# Designing a minibinder against a Gordonia CHAP domain-containing protein

The target was a CHAP domain-containing protein from Gordonia.

Target sequence: MQRARVVDVVREQYEHNPAGTTYSQGVTEPRCADFVSWTMREAGVPLRNPNSGSWRIPGVATLTDHLRDVGRLRPATYRPTPGDIVLYDKPSPMGQHTNVVVAVAGDEITTVGGNERDGVTLRTYRQGSDPGIIGYGVLVD

Starting binder: MTYREARRRFEAVLRRHGPKVARRALFDFVLAAAELGPDVDLEALLEETEARIEEAERRRREAQ

Structure prediction before any mutation:
């Protein structure tokens, strides 16, 4: 139920491809973690920023550390399911980034993320092909 | 055919449609491929998805 709701939220954002300031409370800085935070709030399972107490965790490093601290970060060898998030860092071609898993087929995963080349984009890749994936955030059960 | 090849071909077909229709259709294709699993016939799925788009467009024209 909650995983399907997360996927539905990101689907709508992908289909409409709104301006990135939608997710950042009007801030013009491109932020993929804002997209994740916003998505989880809209799905009814808001994150809690450990620094501010807000639903908005705008930094990928902060989000990664938080998920690790609360036992929700899985290693890169974990097999994600729709509704999980991916956490990237160098040497990933994505750089320091995060997006939402929407589909898994065999060893291929499909993600939707904000602050990607064309805004909110859908991307498919083989799970083991990106050496910069830190791991996966399991945000809902 | 590979998933990457199927997606490339589908995106080429989708250029004939508006961006919202195209994005919706691509998302549907991706979910269908994932639900059917690794043995999915991607060419058949591509053809089926294209047919669904054309049928939806036909119905929209007829309702006007």
């Amino acid at each position: 139920m909650q995983r399907a709701r997360v996927v539905d939220v990101v689907r709508e954002q992908y289909e409409h491809n709104p301006a990135g300031t939608t997710y950042s409370q009007g801030v013009t800085e491109p932020r993929c973690a804002d997209f994740v935070s916003w998505t989880m709030r809209e799905a009814g399972v808001p994150l809690r920023n450990p620094n501010s107490g807000s639903w908005r965790i705008p930094g990928v490093a902060t989000l990664t550390d938080h998920l690790r601290d609360v036992g929700r970060l899985r290693p890169a060898t974990y097999r994600p399911t729709p509704g999980d998030i991916v956490l990237y860092d160098k040497p990933s071609p994505m750089g320091q980034h995060t997006n939402v898993v929407v589909a898994v087929a065999g060893d291929e995963i499909t993600t939707v993320g904000g602050n990607e080349r064309d805004g909110v984009t859908l991307r498919t890749y083989r799970q083991g092909s990106d050496p910069g994936i830190i791991g996966y955030g399991v945000l809902v059960d | 055919m590979t998933y990457r090849e199927a997606r490339r071909r589908f995106e080429a077909v989708l250029r004939r449609h508006g961006p919202k229709v195209a994005r919706r259709a691509l998302f549907d294709f991706v979910l269908a491929a994932a639900e059917l699993g690794p043995d999915v016939d991607l060419e058949a799925l591509l053809e089926e998805t294209e047919a669904r788009i054309e049928e939806a467009e036909r119905r929209r024209r007829e309702a006007q």

All structures and binding effects here are computed predictions, not measurements.

## Helix 2 and its neighbors

The first candidate, R24L/D28L, replaced two charged residues on the binder's helix 2: R24 formed a salt bridge with target E15, and D28 with target R11. Predicted affinity fell, and no reliable binding pose emerged. Leucine cannot pair with either charge, a plausible cause, though the two substitutions could not be judged separately. The starting design remained the reference, the design to beat.

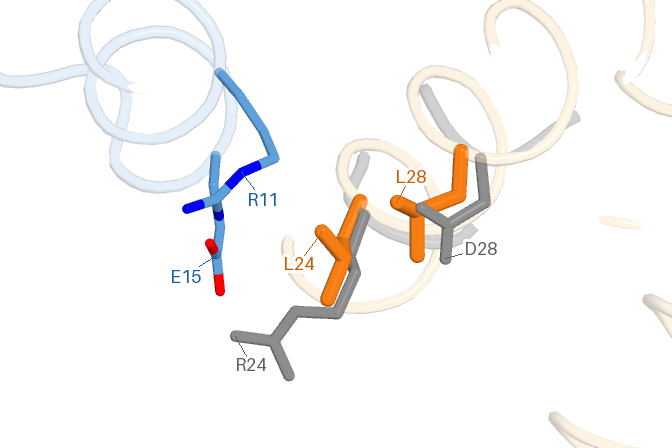
R24L/D28L near target R11 and E15, with old side chains gray, new ones orange and target residues blue. The close-ups each come from a single predicted structure, whose polar contacts are dashed; the description keeps to bonds found in a majority of the models.

R23W/L26P altered the same helix. R23 hydrogen-bonded to the backbone of target Y14 and V120 and lay against Y14, E15 and N17, while L26 only grazed Y14. The calculation disfavored the pair and could not place the binder with confidence. Tryptophan cannot reproduce arginine's array of hydrogen bonds, and proline disrupts helices, so either could have been responsible.

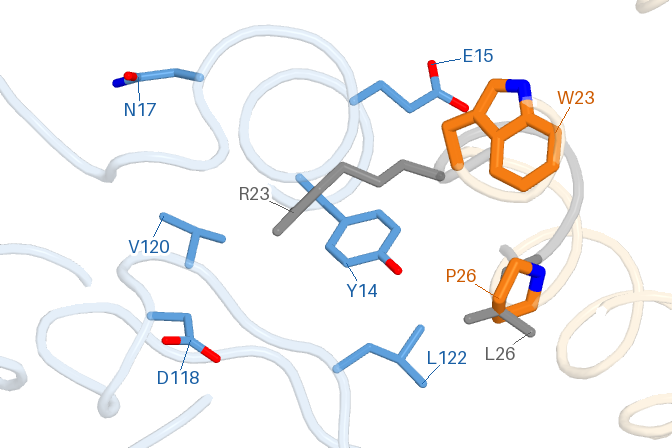
R23W/L26P with target Y14, E15, N17, V120 and L122.

In R7K/A33Y, the helix 1 arginine had hydrogen-bonded to target T124 and the backbone of L122, whereas A33 on helix 2 had no stable contact. The candidate was about level by the score and was not kept. K7 merely rested against T124, Y33 reached target A105, and binder F27 lost L122. Either the gains offset the losses or these contacts mattered little.

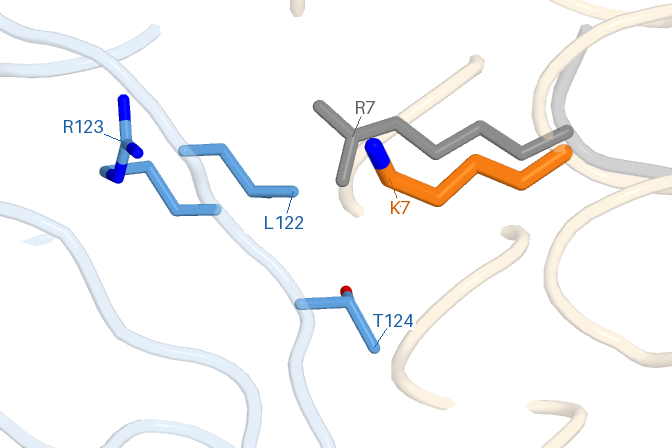
R7K with target L122, R123 and T124.

L26I/F27N changed the lightly engaged L26 together with F27, whose ring nestled among target V7, R11, Y14, V102 and L122. Predicted affinity fell sharply, with no dependable pose. A small polar asparagine seemed a poor match for that largely nonpolar patch, although isoleucine may have contributed.

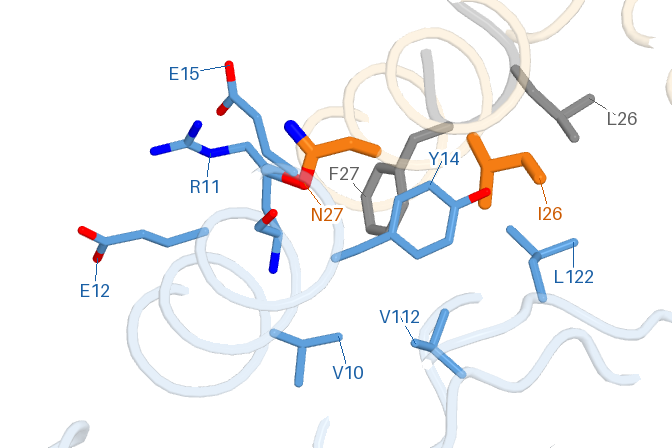
L26I/F27N with target V10, R11, Y14, V112 and L122.

D28A tested the aspartate paired with target R11 on its own. Predicted affinity was essentially unchanged, and the reference stayed. A28 made no lasting contact, so the salt bridge appeared dispensable here. This suggested that losing it was not enough to explain the R24L/D28L result.

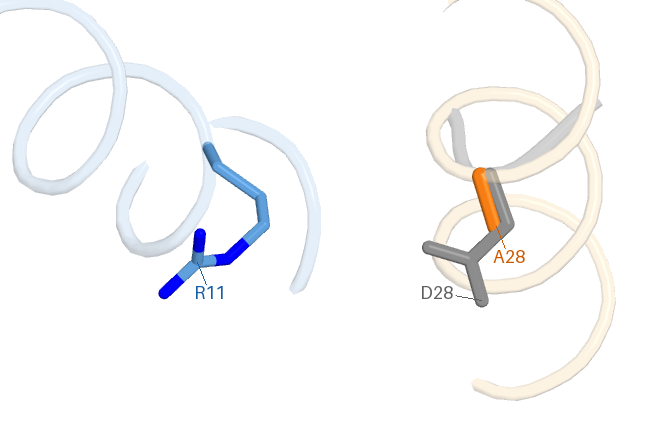
D28A beside target R11.

Y3H/K20R involved Y3 on helix 1, which lay against target T124, and K20 on helix 2, which touched and hydrogen-bonded to target H16. The pair was predicted to boost binding and became the reference. H3 only brushed target A105, E108 and T124, while R20 rested on E15 and H16. Binder R24 gained a salt bridge with target E12, though it also met the like-charged R11. Broader contact along this target helix may have helped, but neither substitution could be credited alone.

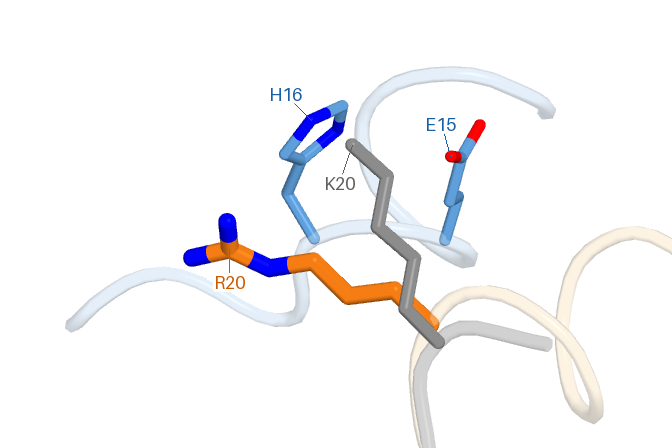
K20R with target E15 and H16.

R20K/F27L restored the lysine at the position touching target E15 and H16, and replaced the ring then contacting V7, V10, R11, Y14, V102, V112 and L122. The calculation strongly disfavored it, and no convincing pose was found. Because the starting design had docked with lysine, suspicion fell on leucine, which is hydrophobic but lacks phenylalanine's broad, flat surface.

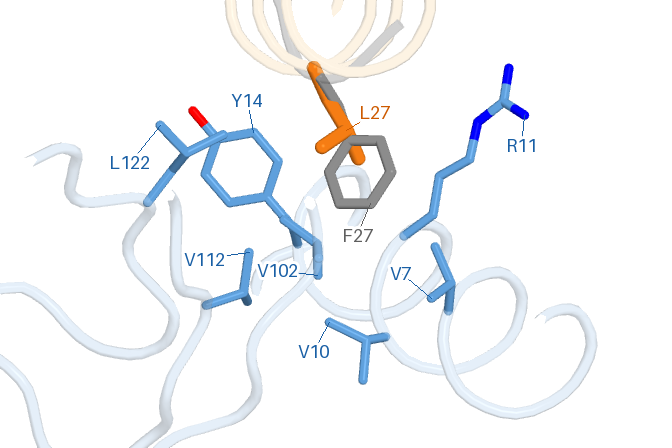
F27L among target V7, V10, R11, Y14, V102, V112 and L122.

## Around the target's Y14, V102 and L122

E50Q changed a helix 3 glutamate that had no consistent target contact. Predicted affinity rose greatly, and the reference now carried Y3H/K20R/E50Q. Q50 packed against target Y14 and L122 and hydrogen-bonded to Y14 and the L122 backbone. The pose shifted: binder L42 and E43 reached target T124, V30 moved from T110 to L122, and F27 left V7 and V10. Glutamine probably suited the site because its neutral amide can both donate and accept hydrogen bonds, and is less costly to bury than a carboxylate.

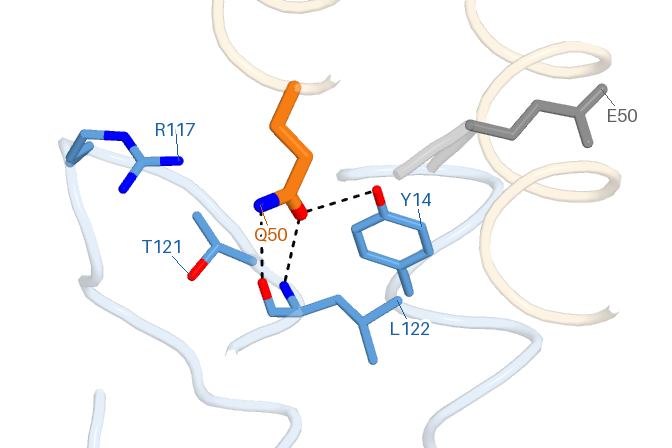
E50Q with target Y14, R117, T121 and L122, the old binder superimposed on the new pose.

D28G again removed the helix 2 partner of target R11. It was far inferior by the score. G28 touched nothing steadily, and in a shifted pose binder L31 lost target V102 and A103, and L42 lost T124. Since alanine had been tolerated, albeit in an earlier reference, glycine's tendency to loosen a helix was a likelier cause than the missing charge.

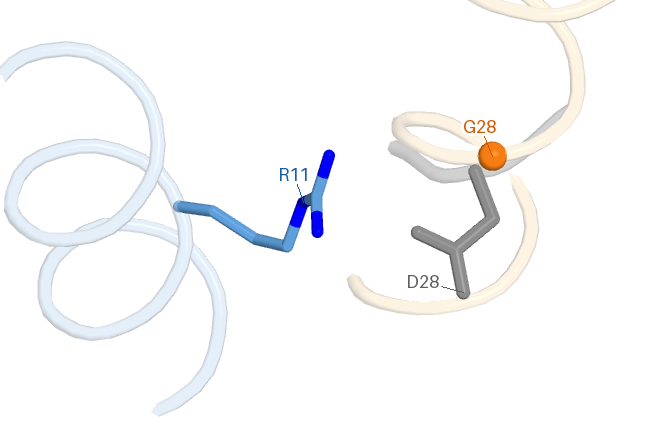
D28G beside target R11.

F27V/L31I changed two hydrophobic residues of helix 2. F27 contacted target R11, Y14, V102, V112 and L122, and L31 covered V102 and A103. The pair was predicted to diminish binding greatly. V27 no longer reached V102 or V112, I31 lost A103, and the binder moved, with L42 and E43 leaving target T124. Both replacements branch close to the backbone and favor helices less, and they probably filled the patch poorly.

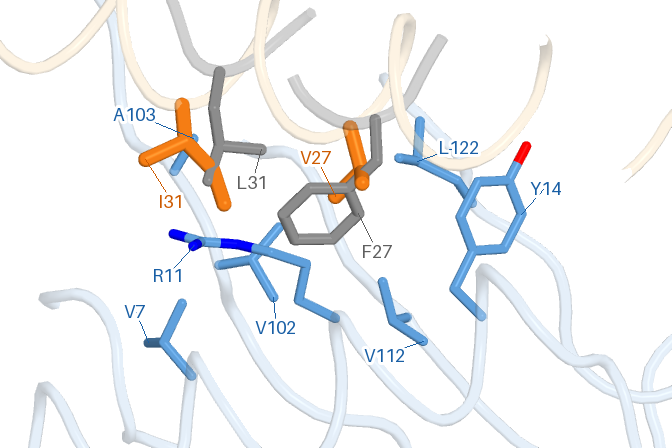
F27V/L31I with target R11, Y14, V102, A103, V112 and L122.

## Helix 1 and the rim of the interface

R7I/E57D replaced R7, which by then had no persistent target contact, and shortened E57, a helix 3 residue hydrogen-bonded to target N17. Predicted affinity dropped steeply. I7 touched target T124, D57 made no steady contact, and binder L31 lost A103. Aspartate may have been too short to reach N17, but the pairing left the cause open.

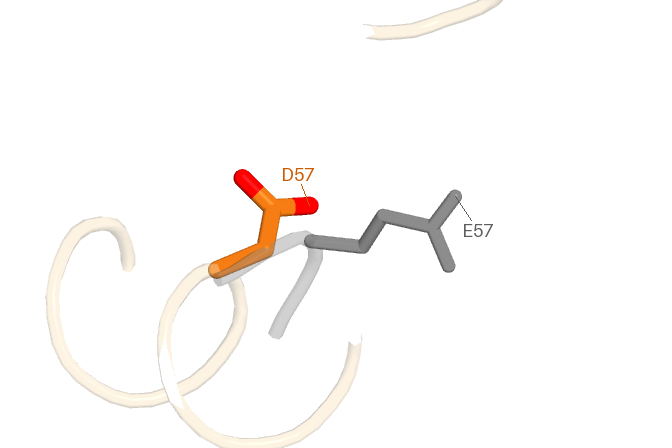
E57D, with the old binder overlaid on the new pose and no target residue near enough to draw.

R4K exchanged one positive side chain for another at a helix 1 position without regular target contact. The calculation had no real preference, so the reference stood. K4 also stayed clear of the target, as might be expected of a conservative change outside the interface.

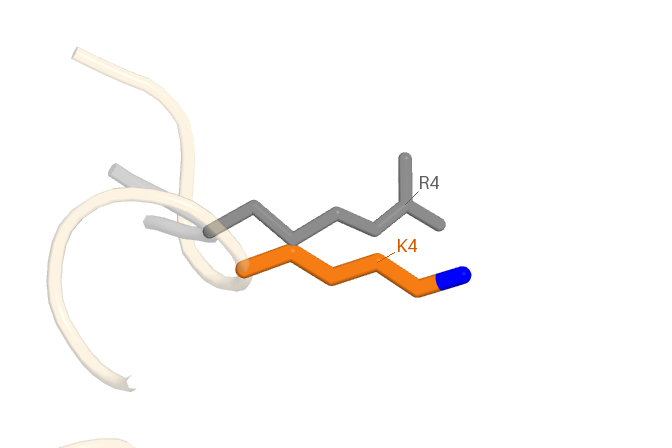
R4K, with no target residue within drawing range.

V13W enlarged another helix 1 residue that did not engage the target. The calculation disfavored it heavily. W13 made no stable contact either, yet binder Q50 lost its packing and backbone hydrogen bond with target L122, and L31 lost V102. The bulky ring may have disturbed how the binder's helices fitted together.

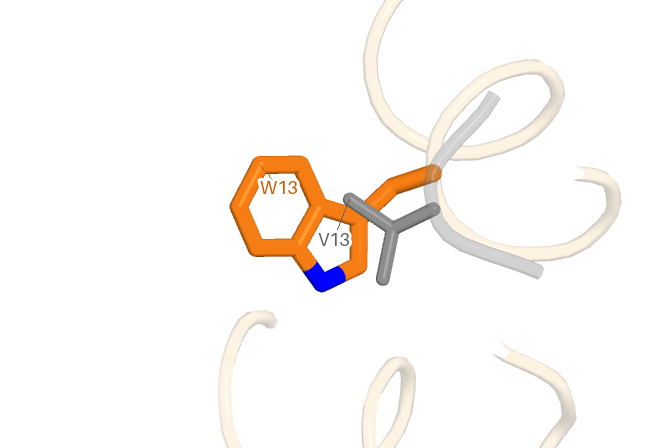
V13W, with no target residue close enough to show.

A32K put a long, charged side chain on helix 2, where alanine had no lasting contact with the target. Predicted affinity fell by a wide margin. K32 found no partner. Binder R7 regained target L122 and V30 regained T110, but L42 and E43 lost T124, and L46 lost L122. Helix 3 thus seemed less well seated, though the contacts did not reveal why.

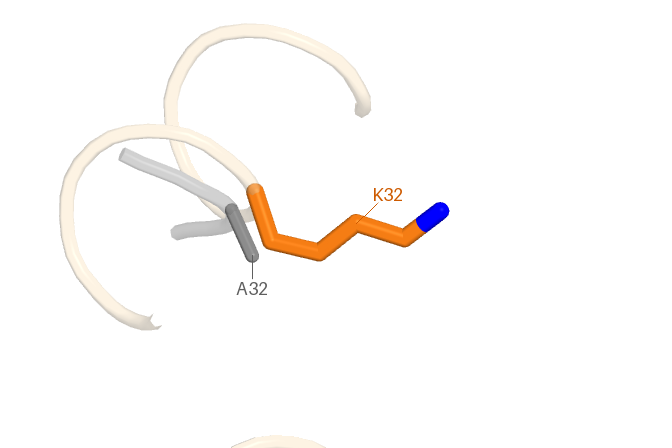
A32K, with no target residue near enough to appear.

E57R reversed the charge of the residue hydrogen-bonded to target N17. This candidate was inferior by the score. R57 lay against N17 and bonded to the backbone of target H16, while binder E54 gave up its salt bridge with target R117 and bonded to N17 instead. The rearranged network was apparently a poorer fit, and, as with aspartate, position 57 had lost its own hydrogen bond to N17.

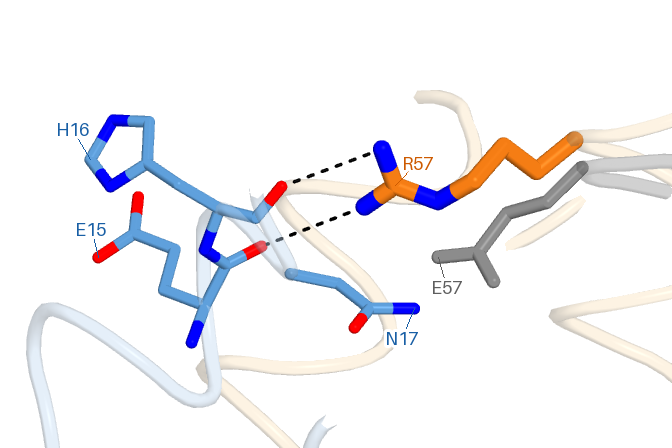
E57R with target E15, H16 and N17.

R7I/R15K changed two helix 1 arginines, neither in steady contact with the target. It was predicted to diminish binding substantially. I7 touched target T124 and K15 remained unengaged. The pose shifted, bringing binder H3 and R4 against the target while F27 lost L122, L31 lost A103 and L42 lost T124. Central packing seemed to have been traded for peripheral contacts, for no evident reason.

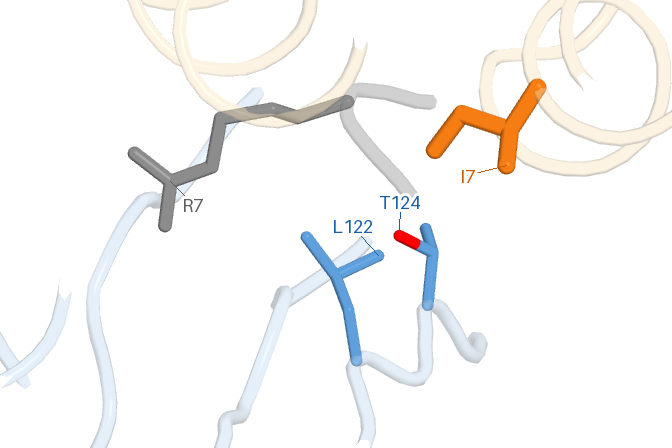
R7I with target L122 and T124, the old binder aligned to the new pose.

R7I was then tried alone, replacing only that unengaged arginine. Predicted affinity held roughly steady, and the substitution was not adopted. I7 made no consistent contact. The earlier losses therefore probably came from E57D and R15K, either by themselves or in combination with isoleucine.

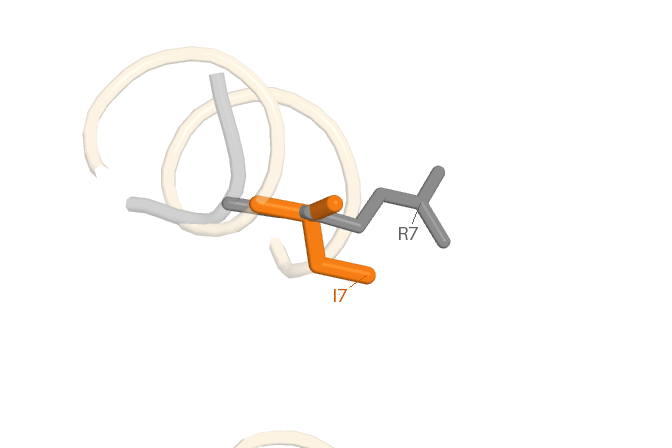
R7I, with no target residue close enough to draw.

E54R reversed the helix 3 charge that paired with target R117. It was roughly equal by the score, leaving the reference in place. R54 lay against R117 despite their like charges, while binder E47 formed a new salt bridge with R117 and V30 touched target T110. The neighboring glutamate may have compensated for the lost pairing.

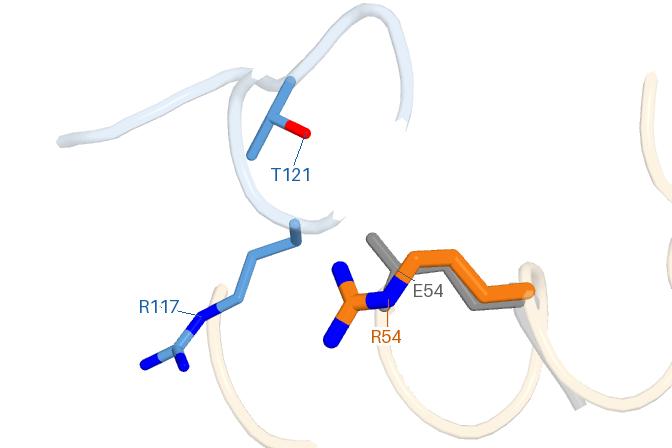
E54R with target R117 and T121.

R7I/V40A combined the helix 1 substitution with a smaller side chain in the loop before helix 3, where V40 likewise had no stable target contact. The calculation strongly disfavored the pair. I7 touched target T124 and A40 remained unengaged. As the pose shifted, binder H3 and R4 reached target E108, but F27 lost L122 and L31 lost V102 and A103. With R7I neutral alone, V40 may have been supporting the binder's fold, although a joint effect remained possible.

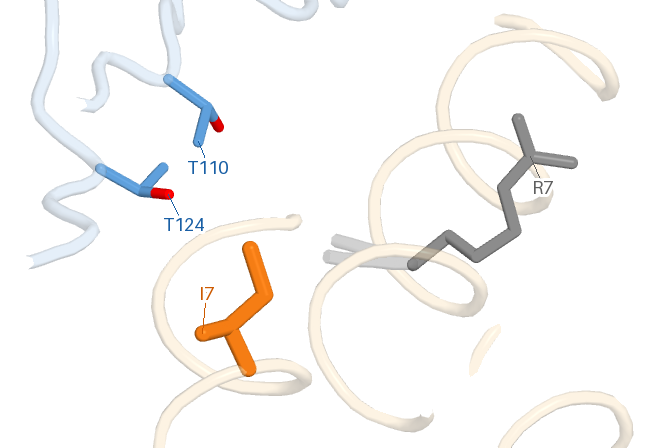
R7I with target T110 and T124, the old binder placed over the new pose.

## The interface as a whole

The best design was the reference carrying Y3H/K20R/E50Q. Its predicted affinity was far above that of the starting design, and its interface was modeled with confidence.

Final binder: MTHREARRRFEAVLRRHGPRVARRALFDFVLAAAELGPDVDLEALLEETQARIEEAERRRREAQ

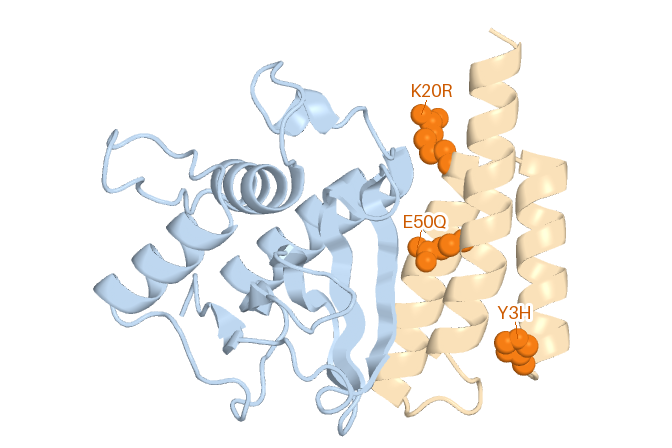
The final complex, with the target pale blue, the binder pale orange and the side chains that differ from the start as orange spheres.

The predictions favored a hydrophobic center made by helices 2 and 3. Binder F27 covered target Y14, V102, V112 and L122, supported by V30 on L122, L31 on V102 and A103, and L42 and L46 along the strand from L122 to T124. Every candidate lacking the aromatic ring at 27 was strongly disfavored, although each carried a second substitution. The clearest single lesson was at position 50, where a neutral amide bonding to target Y14 and the L122 backbone was much preferred to a carboxylate.

At the rim, the calculation favored long polar side chains: binder R20, R23 and R24 along the target's Y14 to N17 segment, and E57 reaching N17. R20 arrived together with H3, so its own contribution was uncertain. The salt bridges from binder D28 and E54 appeared more negotiable, as did the side chains at 4 and 7.

The predictions argued against glycine or proline within helix 2, smaller residues at 27, and a shorter or positive side chain at 57. They also cautioned against tryptophan at 13, lysine at 32 and, less directly, changes at 15 and 40. None of these four positions steadily touched the target, yet candidates altering them lost contacts at the center of the modeled interface.